# Shaping an antibody against ExbD

Our target was the biopolymer transporter ExbD from Candidatus Desantisbacteria. The site centred on a helix carrying both hydrophobic and charged side chains, together with neighbouring strands and loops.

The target sequence: MITAPLMMQPIMEVKLPKAVTVEGEEKENITVTIAMNGKIAVNEKEVTWGNFPAELTERIKRSTDKFVIIRADENASHGEMLKVMRIARDAGAKKQTIATEQKTK

The starting antibody Fv: VH: QVQLVQSGAEVKKPGASVKVSCKGSGYTIIGSVIHWVRQAPGQRLEWIGEILVVFALPRYNQKFKGRVTLTVDISASTAYMELSSLRSEDTAVYYCARTSMGDLPMDIWGQGTLVTVSS VL: DVVMTQSPLSLPVTPGEPASISCRSSQSLLSAEGDYRLNWYLQKPGQSPQLLIYGASNRFSGVPDRFSGSGSGTDFTLKISRVEAEDVGVYYCMQYLFAPHTFGQGTKVEIK

Modelled complex:
């Protein structure tokens, strides 16, 4: 098996499938998308860096799992990834990971 | 206080590999990006790559693709750069530098490690 | 790769006089956050680089106010209002918007 650590495409906003919990709590993957030039989105909503902490905080507050997935362009700045991770931690994220994509030849 | 301390100078033959260490102290390395930059005699600074420590996620300058490996040992607060298939033109001072939690890129630099490649 | 071009490459100065260093990038360095991803470093003889200016115009902590940065888009300037003897060394601009991060050629400032 060949596995490459690839940052997921696209640079554009991508909505992840939602799951509804048995207890009626909204269970939603929280995905932060970072484009090559530093444009940023929370799930399907593009936001400014100024609005990003508030938007992310609200979504984490509603989330049961408080799990943040970072979808960064393979050429996006690692410094911007680090900033997103800090903001997510400060907003109450319990777990964070990066989204990867196996390249197809 | 906040420091990056690198391993000592190395002398290598062409075709060998070198592994340079960069130990962070005075801060939590897991929350940072560690960059590697080299400077050959009389030449400009050249970025080799970076590693996002928490995920051990490297990114490389394509110029070094296939010859450089960036790794980290979080428990030892240490980042490593390994450069293989050394040539005489790889003779340089190799620096590590961090991007801080405050997103100031390369605000703290290690003291540098001279790698000399000679036959 | 983004090409960073500094001018002049050698800058002999008389202490107490101003100095100005130009840096031009082959692409705009304006980030999505609205800041310019351009840093200035000083490498004094025998030392590793030290950060002077970040985000094109912000002085790093502890940097004397005789250092100032300006510019936008692709054209950036570092100014030293009155050069002192401890300011000798090589000054580099660096862009960090795109990978690979790239440096200018360096400007060697020395006392004439």
């Amino acid at each position: 098996m060949i596995t490459a650590p690839l940052m997921m495409q696209p640079i554009m906003e991508v909505k992840l499938p939602k799951a509804v919990t048995v207890e009626g709590e909204e269970k939603e993957n929280i995905t932060v998308t970072i484009a090559m030039n530093g444009k940023i989105a929370v799930n399907e909503k593009e936001v400014t860096w100024g609005n990003f902490p508030a938007e992310l905080t609200e979504r984490i507050k509603r989330s049961t799992d408080k799990f943040v997935i970072i979808r960064a362009d393979e050429n996006a700045s690692h410094g911007e990834m680090l900033k997103v991770m800090r903001i997510a931690r400060d907003a109450g994220a319990k777990k964070q990971t990066i989204a990867t994509e196996q390249k197809t030849k | 206080q906040v420091q990056l301390v690198q391993s000592g100078a190395e002398v290598k033959k062409p075709g060998a590999s070198v592994k340079v260490s960069c130990k962070g102290s005075g801060y939590t390395i897991i929350g940072s990006v560690i960059h590697w930059v080299r400077q050959a005699p009389g030449q400009r600074l050249e970025w080799i790559g970076e590693i996002l420590v928490v995920f051990a996620l490297p990114r490389y300058n394509q110029k070094f693709k296939g010859r450089v490996t960036l790794t980290v040992d979080i428990s030892a607060s240490t980042a490593y750069m390994e450069l293989s298939s050394l040539r005489s033109e790889d003779t340089a001072v190799y620096y590590c530098a961090r991007t801080s939690m405050g997103d100031l890129p390369m605000d703290i630099w290690g003291q540098g490690t001279l790698v000399t490649v000679s036959s | 790769d983004v090409v960073m071009t500094q001018s002049p490459l050698s800058l002999p100065v008389t202490p107490g006089e101003p100095a100005s260093i130009s840096c031009r990038s082959s692409q705009s360095l304006l980030s999505a956050e609205g800041d310019y991803r351009l840093n200035w470093y000083l490498q004094k003889p025998g030392q590793s680089p030290q950060l002077l200016i970040y985000g094109a115009s912000n002085r790093f902590s502890g940097v004397p106010d005789r250092f100032s940065g300006s510019g936008s888009g692709t054209d950036f300037t570092l100014k030293i209002s009155r050069v002192e003897a401890e300011d000798v060394g090589v000054y580099y601009c660096m862009q960090y918007l795109f990978a690979p991060h790239t440096f200018g050629q360096g400007t060697k400032v020395e006392i004439k």

Numbering runs sequentially along each chain, without an antibody scheme. I'll call antibody residues heavy or light; the others belong to ExbD. All the structures and binding effects I'll describe came from computation, with nothing measured at the bench.

At the start, heavy CDR-H2 lay against the target's His78, Met81 and Met85 on the helix, and Thr97 and Ile98 on a strand. Heavy Met101 reached target Arg86, while light CDR-L1 met target Gly38, Trp49, Glu80 and Lys83.

## 1. Light Glu33Ser

The first round, light Glu33Ser, came out level with the start in the prediction. The glutamate had formed a salt bridge with target Lys83, but also sat near the negative Glu80. Serine gave up both interactions and still touched Trp49, so the lost attraction and the relieved repulsion may have cancelled. The starting design stayed.

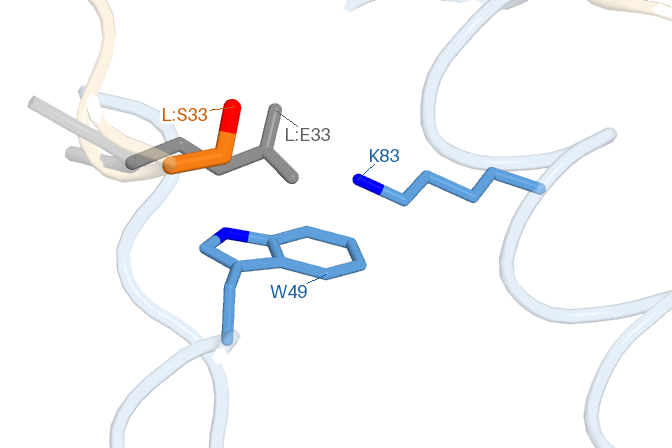
Light Glu33Ser beside target Trp49 and Lys83, with the old side chain gray, the new one orange and target residues blue. Dashes in these pictures mark polar contacts in a single prediction; the text goes by what most predictions agree on, which may be fewer bonds.

## 2. Heavy Pro58Gln

Heavy Pro58Gln left the prediction about where it was. This CDR-H2 proline had only grazed target His78, and glutamine found no lasting contact. Heavy Glu50 gained a hydrogen bond to His78 without evident benefit, and the edit was dropped.

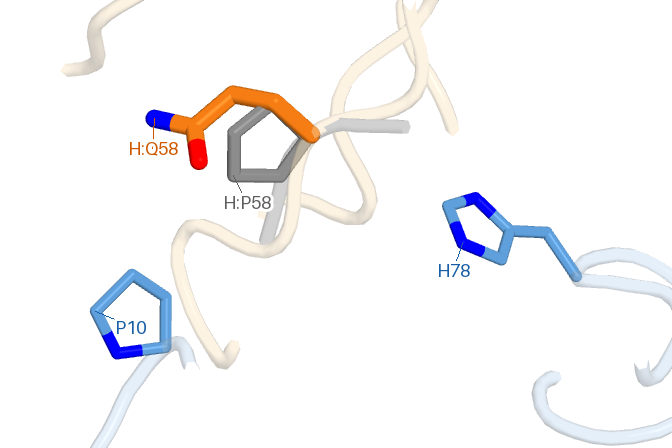
Heavy Pro58Gln with target Pro10 and His78.

## 3. Heavy Leu52Met, Leu57His and Pro58Gln

Together, heavy Leu52Met, Leu57His and Pro58Gln came out behind in the prediction. Both leucines had rested against target His78 and Met81. The variant could not be placed reliably, so its contacts were unknown. Since the proline edit alone had been neutral, suspicion fell on disturbing that hydrophobic pair.

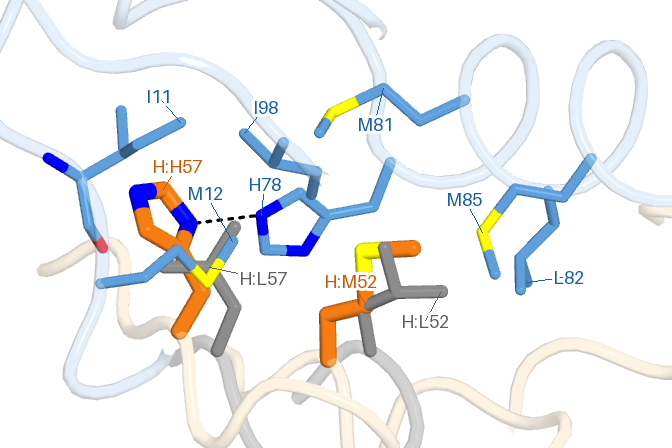
Heavy Leu52Met and Leu57His with target residues including His78, Met81, Leu82 and Met85.

## 4. Heavy Gly31Asp

With heavy Gly31Asp, the design came out ahead in the prediction. Glycine, in CDR-H1, had merely brushed target Leu82. Aspartate formed a salt bridge with Arg89 farther along the helix, and heavy Leu57 picked up target Pro17. Giving that arginine a partner plausibly helped, and this became the best design so far.

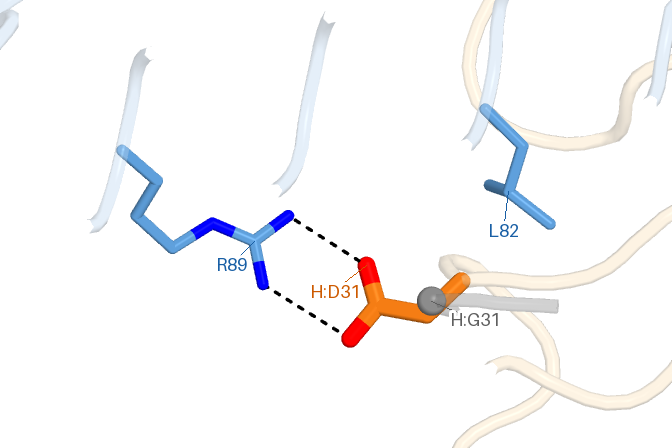
Heavy Gly31Asp with target Leu82 and Arg89.

## 5. Heavy Val33Gln and Phe55Leu, light Arg37Asn

Heavy Val33Gln and Phe55Leu, combined with light Arg37Asn, fell behind the best design so far in the prediction. The glutamine kept valine's contact with target His78 and added a hydrogen bond. But where phenylalanine had covered Met85, Thr97 and Ile98, leucine reached only Ile98, and the light chain lost its salt bridge to Glu80. Heavy Arg59 also shifted its hydrogen bonds. The losses probably outweighed the gains, though no single edit could be blamed.

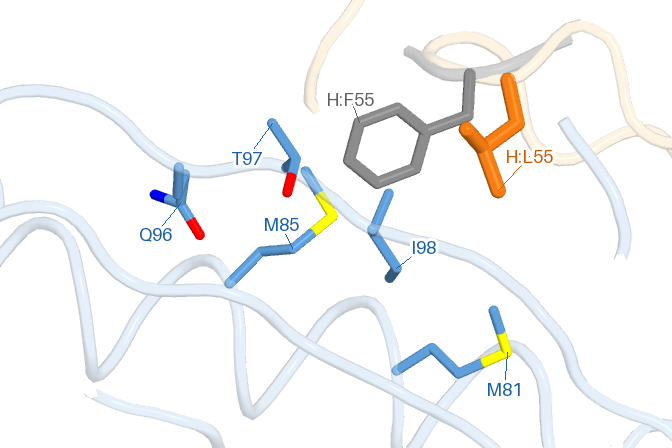
Heavy Phe55Leu with target Met81, Met85, Gln96, Thr97 and Ile98.

## 6. Heavy Asp31Glu, light Glu33Leu

The prediction put heavy Asp31Glu with light Glu33Leu behind. The longer heavy-chain acid still paired with target Arg89. The leucine kept Trp49 and shed the charge interactions with Glu80 and Lys83, just as serine had done harmlessly in round 1. The contacts therefore left this setback unexplained.

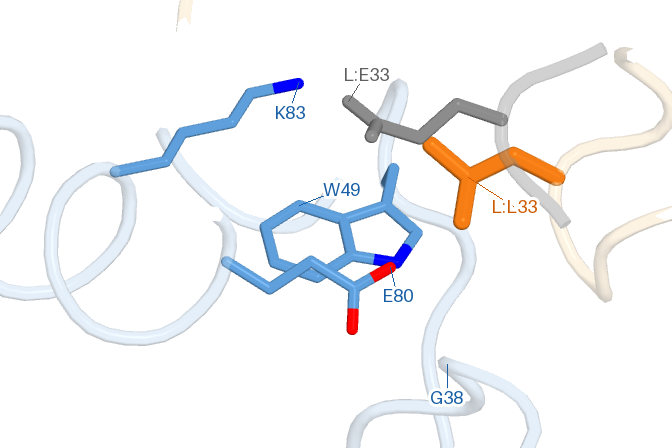
Light Glu33Leu with target Gly38, Trp49, Glu80 and Lys83.

## 7. Heavy Asp31Ala, Leu57Val and Arg59Tyr

Heavy Asp31Ala, Leu57Val and Arg59Tyr came out far behind in the prediction. No trustworthy complex emerged, so consider what was replaced. The aspartate had paired with target Arg89, the leucine had touched Pro17, His78 and Ile98, and the arginine had hydrogen-bonded to the backbone of Asn75 and Ala76. Disturbing three attachment points at once was probably too much.

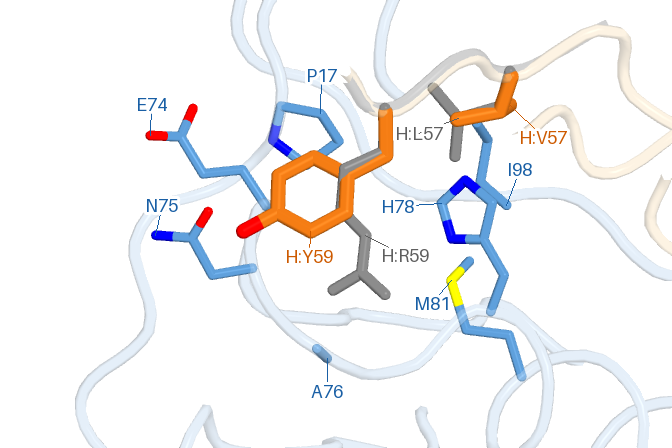
Heavy Arg59Tyr and Leu57Val, laid onto the earlier design's pose, with target residues including Pro17, Asn75, Ala76, His78 and Ile98.

## 8. Heavy Met106Ala, light Ala32Gly and Glu33Asn

This round joined heavy Met106Ala to light Ala32Gly and Glu33Asn, and it finished behind in the prediction. Light position 32 traded packing against target Gly38 for a backbone hydrogen bond with Asn37. Light Asn33 kept target Trp49 but lacked the Lys83 salt bridge. Heavy position 106 had no stable target contact in either form, yet heavy Met101 lost its packing against Arg86. Perhaps the replaced methionine had supported CDR-H3 from within.

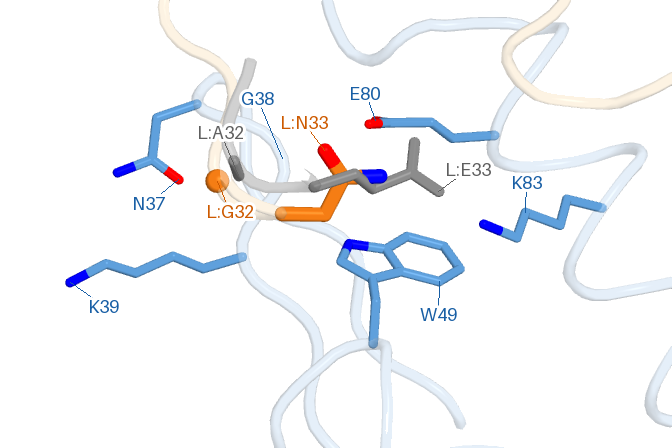
Light Glu33Asn and Ala32Gly with target residues including Asn37, Gly38, Trp49 and Lys83.

## 9. Heavy Asp103Leu, light His101Tyr

Heavy Asp103Leu and light His101Tyr moved the design ahead in the prediction. The CDR-H3 aspartate had hardly reached target Gly79, whereas leucine settled against Leu82, Lys83 and Arg86. Remember that lysine and arginine have long hydrocarbon stems, which can suit a greasy neighbour. The light-chain tyrosine skimmed target Ser77, where histidine had made no regular contact. The leucine looked the likelier contributor, but neither edit was tested alone. Both were carried forward.

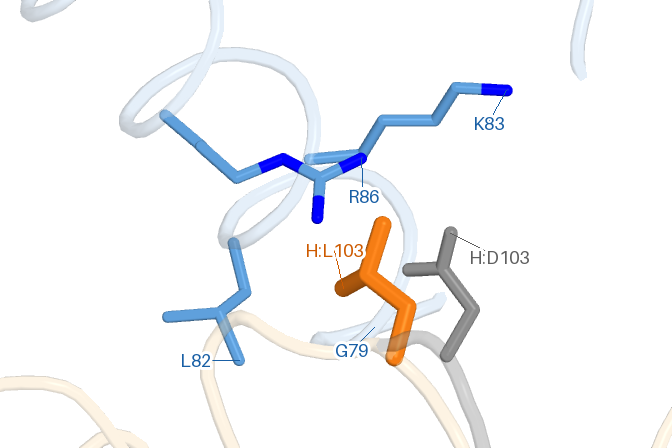
Heavy Asp103Leu with target Gly79, Leu82, Lys83 and Arg86.

## 10. Heavy Asp31Asn and Ser100Thr

Heavy Asp31Asn with Ser100Thr roughly tied the best design so far in the prediction, and was not kept. Asparagine lost the salt bridge, only glancing off target Arg89 and Leu82. Threonine, like serine, scarcely met Leu82, although heavy Leu52 now packed there. Either that packing compensated, or the salt bridge mattered less than round 4 had suggested.

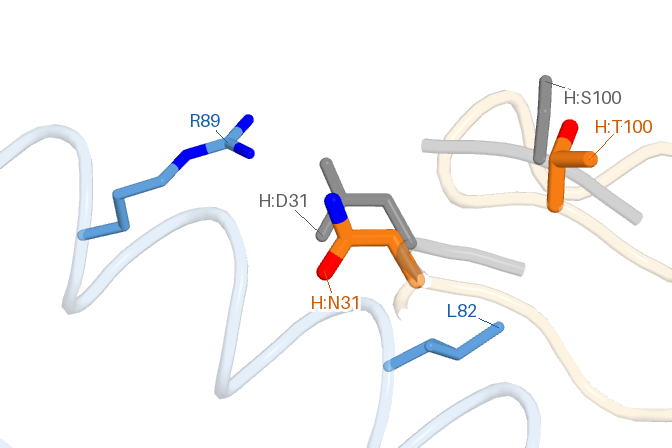
Heavy Asp31Asn and Ser100Thr with target Leu82 and Arg89.

## 11. Heavy Phe55Asp and Leu57Arg

The pair heavy Phe55Asp and Leu57Arg landed far behind in the prediction. The ring had spanned target Met85, Gln96, Thr97 and Ile98; aspartate retained only Ile98. Arginine kept leucine's packing against His78 and Met81, lost Ile98, and reached Pro17 and the backbone of Ala72 and Ala99. Its new hydrogen bonds to that backbone apparently could not repay the lost packing and the cost of putting charges on a largely hydrophobic patch.

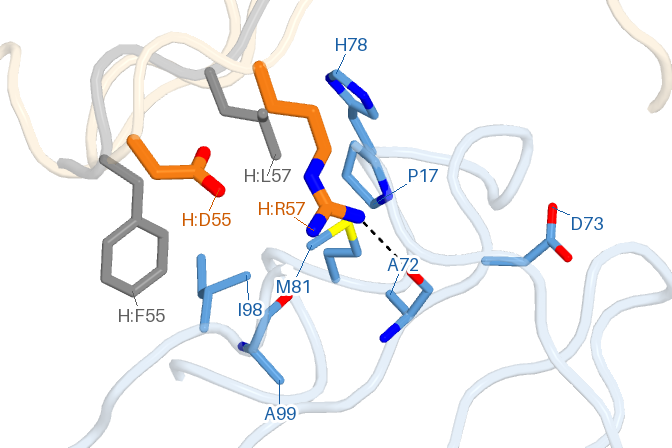
Heavy Leu57Arg and Phe55Asp with target residues including Pro17, Ala72, His78, Met81, Ile98 and Ala99.

## 12. Heavy Asp31Tyr, Glu50Leu and Gly102Asp

For heavy Asp31Tyr, Glu50Leu and Gly102Asp, the predicted result was far behind, with no dependable placement on the target. Tyrosine removed the charge that had faced target Arg89, leucine replaced a polar neighbour of His78, and aspartate replaced a flexible glycine near Arg86. Any of these might have contributed.

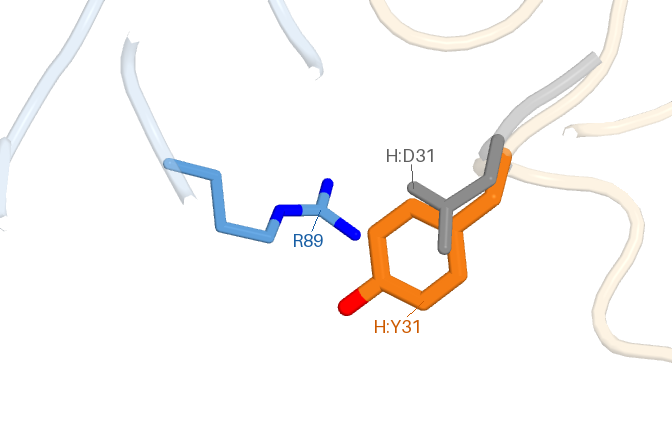
Heavy Asp31Tyr, laid onto the earlier design's pose, with target Arg89.

## 13. Heavy Phe55Val

On its own, heavy Phe55Val came out behind in the prediction. Valine held on to target Ile98 but lost Met85, Gln96 and Thr97, and heavy Leu57 slipped off Met81. Hydrophobicity alone seemed insufficient here: bridging helix and strand apparently took the ring's reach.

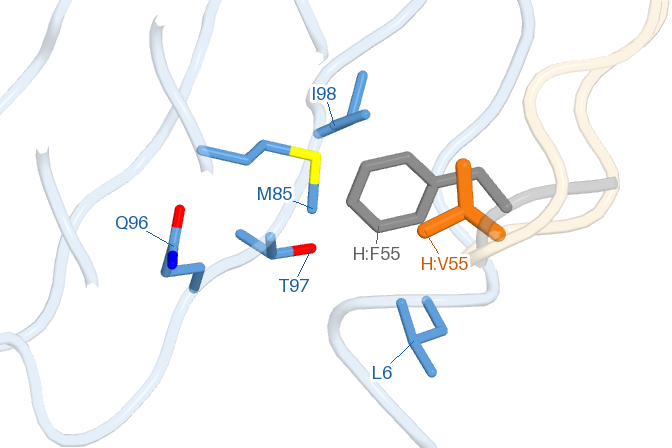
Heavy Phe55Val with target Leu6, Met85, Gln96, Thr97 and Ile98.

## 14. Heavy Phe55Thr

Heavy Phe55Thr dropped far behind the best design so far in the prediction. Of the ring's contacts, only a faint touch on target Ile98 survived, and heavy Leu57 again lost Met81. Threonine is shaped like valine with a hydroxyl replacing one methyl, so the larger setback suggested that polarity added to the cost of being small.

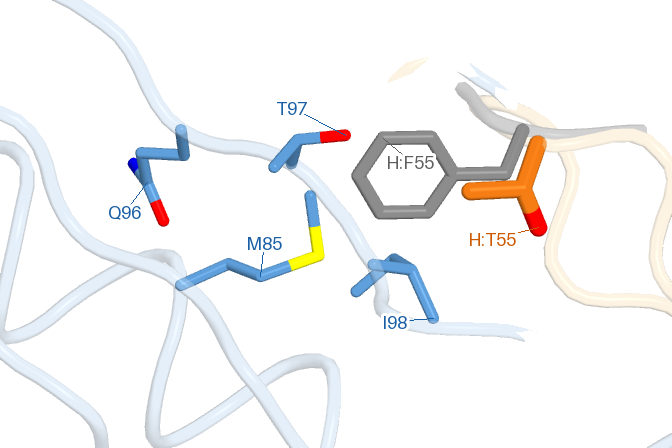
Heavy Phe55Thr with target Met85, Gln96, Thr97 and Ile98.

## 15. Heavy Gly102Glu, light Tyr96His and Ala99Ser

Heavy Gly102Glu, with light Tyr96His and Ala99Ser, came out ahead in the prediction, and all three were kept. You might expect a salt bridge to target Arg86, but glutamate only grazed it, as glycine had. Neither CDR-L3 position held a target contact before or after. Heavy Glu50 gained a hydrogen bond to the backbone of target His78, so the benefit may have been indirect.

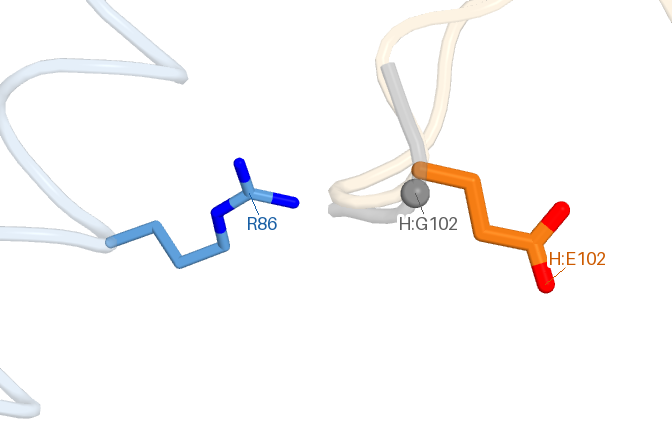
Heavy Gly102Glu with target Arg86.

## 16. Heavy Pro105Gln, light Glu33Ser and Phe98His

The prediction placed heavy Pro105Gln with light Glu33Ser and Phe98His ahead, and these edits were kept. Serine again retained target Trp49 while giving up the Lys83 salt bridge and the Glu80 repulsion. The other two positions made no lasting target contact in either form.

CDR-H3, however, rearranged its contacts. Heavy Met101 gained target Arg89, heavy Glu102 made a backbone hydrogen bond to Arg86, and heavy Leu104 took over Leu82 from heavy Met101 and Leu103, the latter also leaving Lys83. Removing the proline may have let the loop resettle, though no variant isolated that edit.

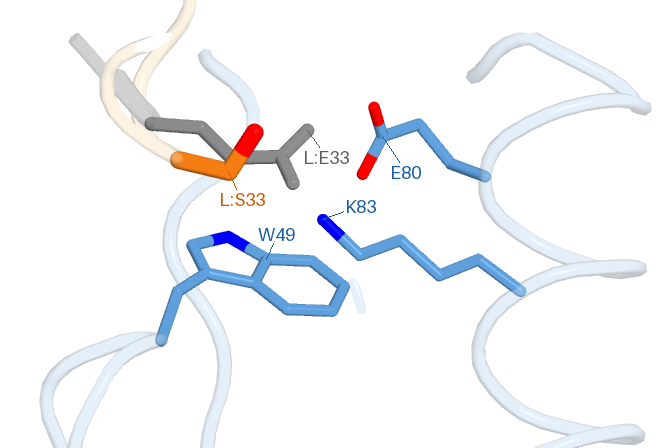
Light Glu33Ser with target Trp49, Glu80 and Lys83.

## The final design and its lessons

Round 16 gave the overall best, far ahead of the start in the prediction and with a confidently modelled interface. It carried heavy Gly31Asp, Gly102Glu, Asp103Leu and Pro105Gln, plus light Glu33Ser, Tyr96His, Phe98His, Ala99Ser and His101Tyr.

The final sequence: VH: QVQLVQSGAEVKKPGASVKVSCKGSGYTIIDSVIHWVRQAPGQRLEWIGEILVVFALPRYNQKFKGRVTLTVDISASTAYMELSSLRSEDTAVYYCARTSMELLQMDIWGQGTLVTVSS VL: DVVMTQSPLSLPVTPGEPASISCRSSQSLLSASGDYRLNWYLQKPGQSPQLLIYGASNRFSGVPDRFSGSGSGTDFTLKISRVEAEDVGVYYCMQHLHSPYTFGQGTKVEIK

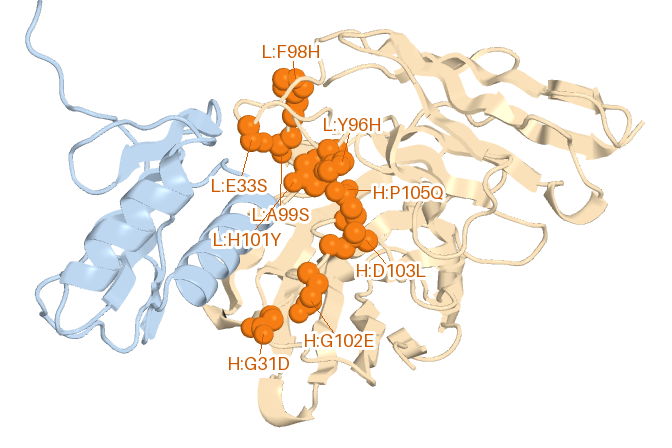
The whole final complex, with the target pale blue, the binder pale orange and side chains that differ from the start as orange spheres.

So what did this target want? Above all, the predictions favored a hydrophobic CDR-H2, with heavy Phe55 spanning target Met85 and the strand around Ile98, and heavy Leu52 and Leu57 against His78 and Met81. Polar contacts surrounded that core: heavy Glu50 and Arg59 hydrogen-bonded to the target backbone, and light Arg37 paired with Glu80. These three were only changed in combinations, so their individual worth remained uncertain.

The predictions also preferred aspartate to glycine at heavy 31, facing target Arg89, though asparagine was tolerated in one pairing. The favored designs laid hydrophobic CDR-H3 side chains along the helix, ultimately heavy Met101 and Leu104, while a small serine sufficed at light 33. What they disfavored was shrinking heavy Phe55, making its patch polar or charged, or replacing several established contacts at once.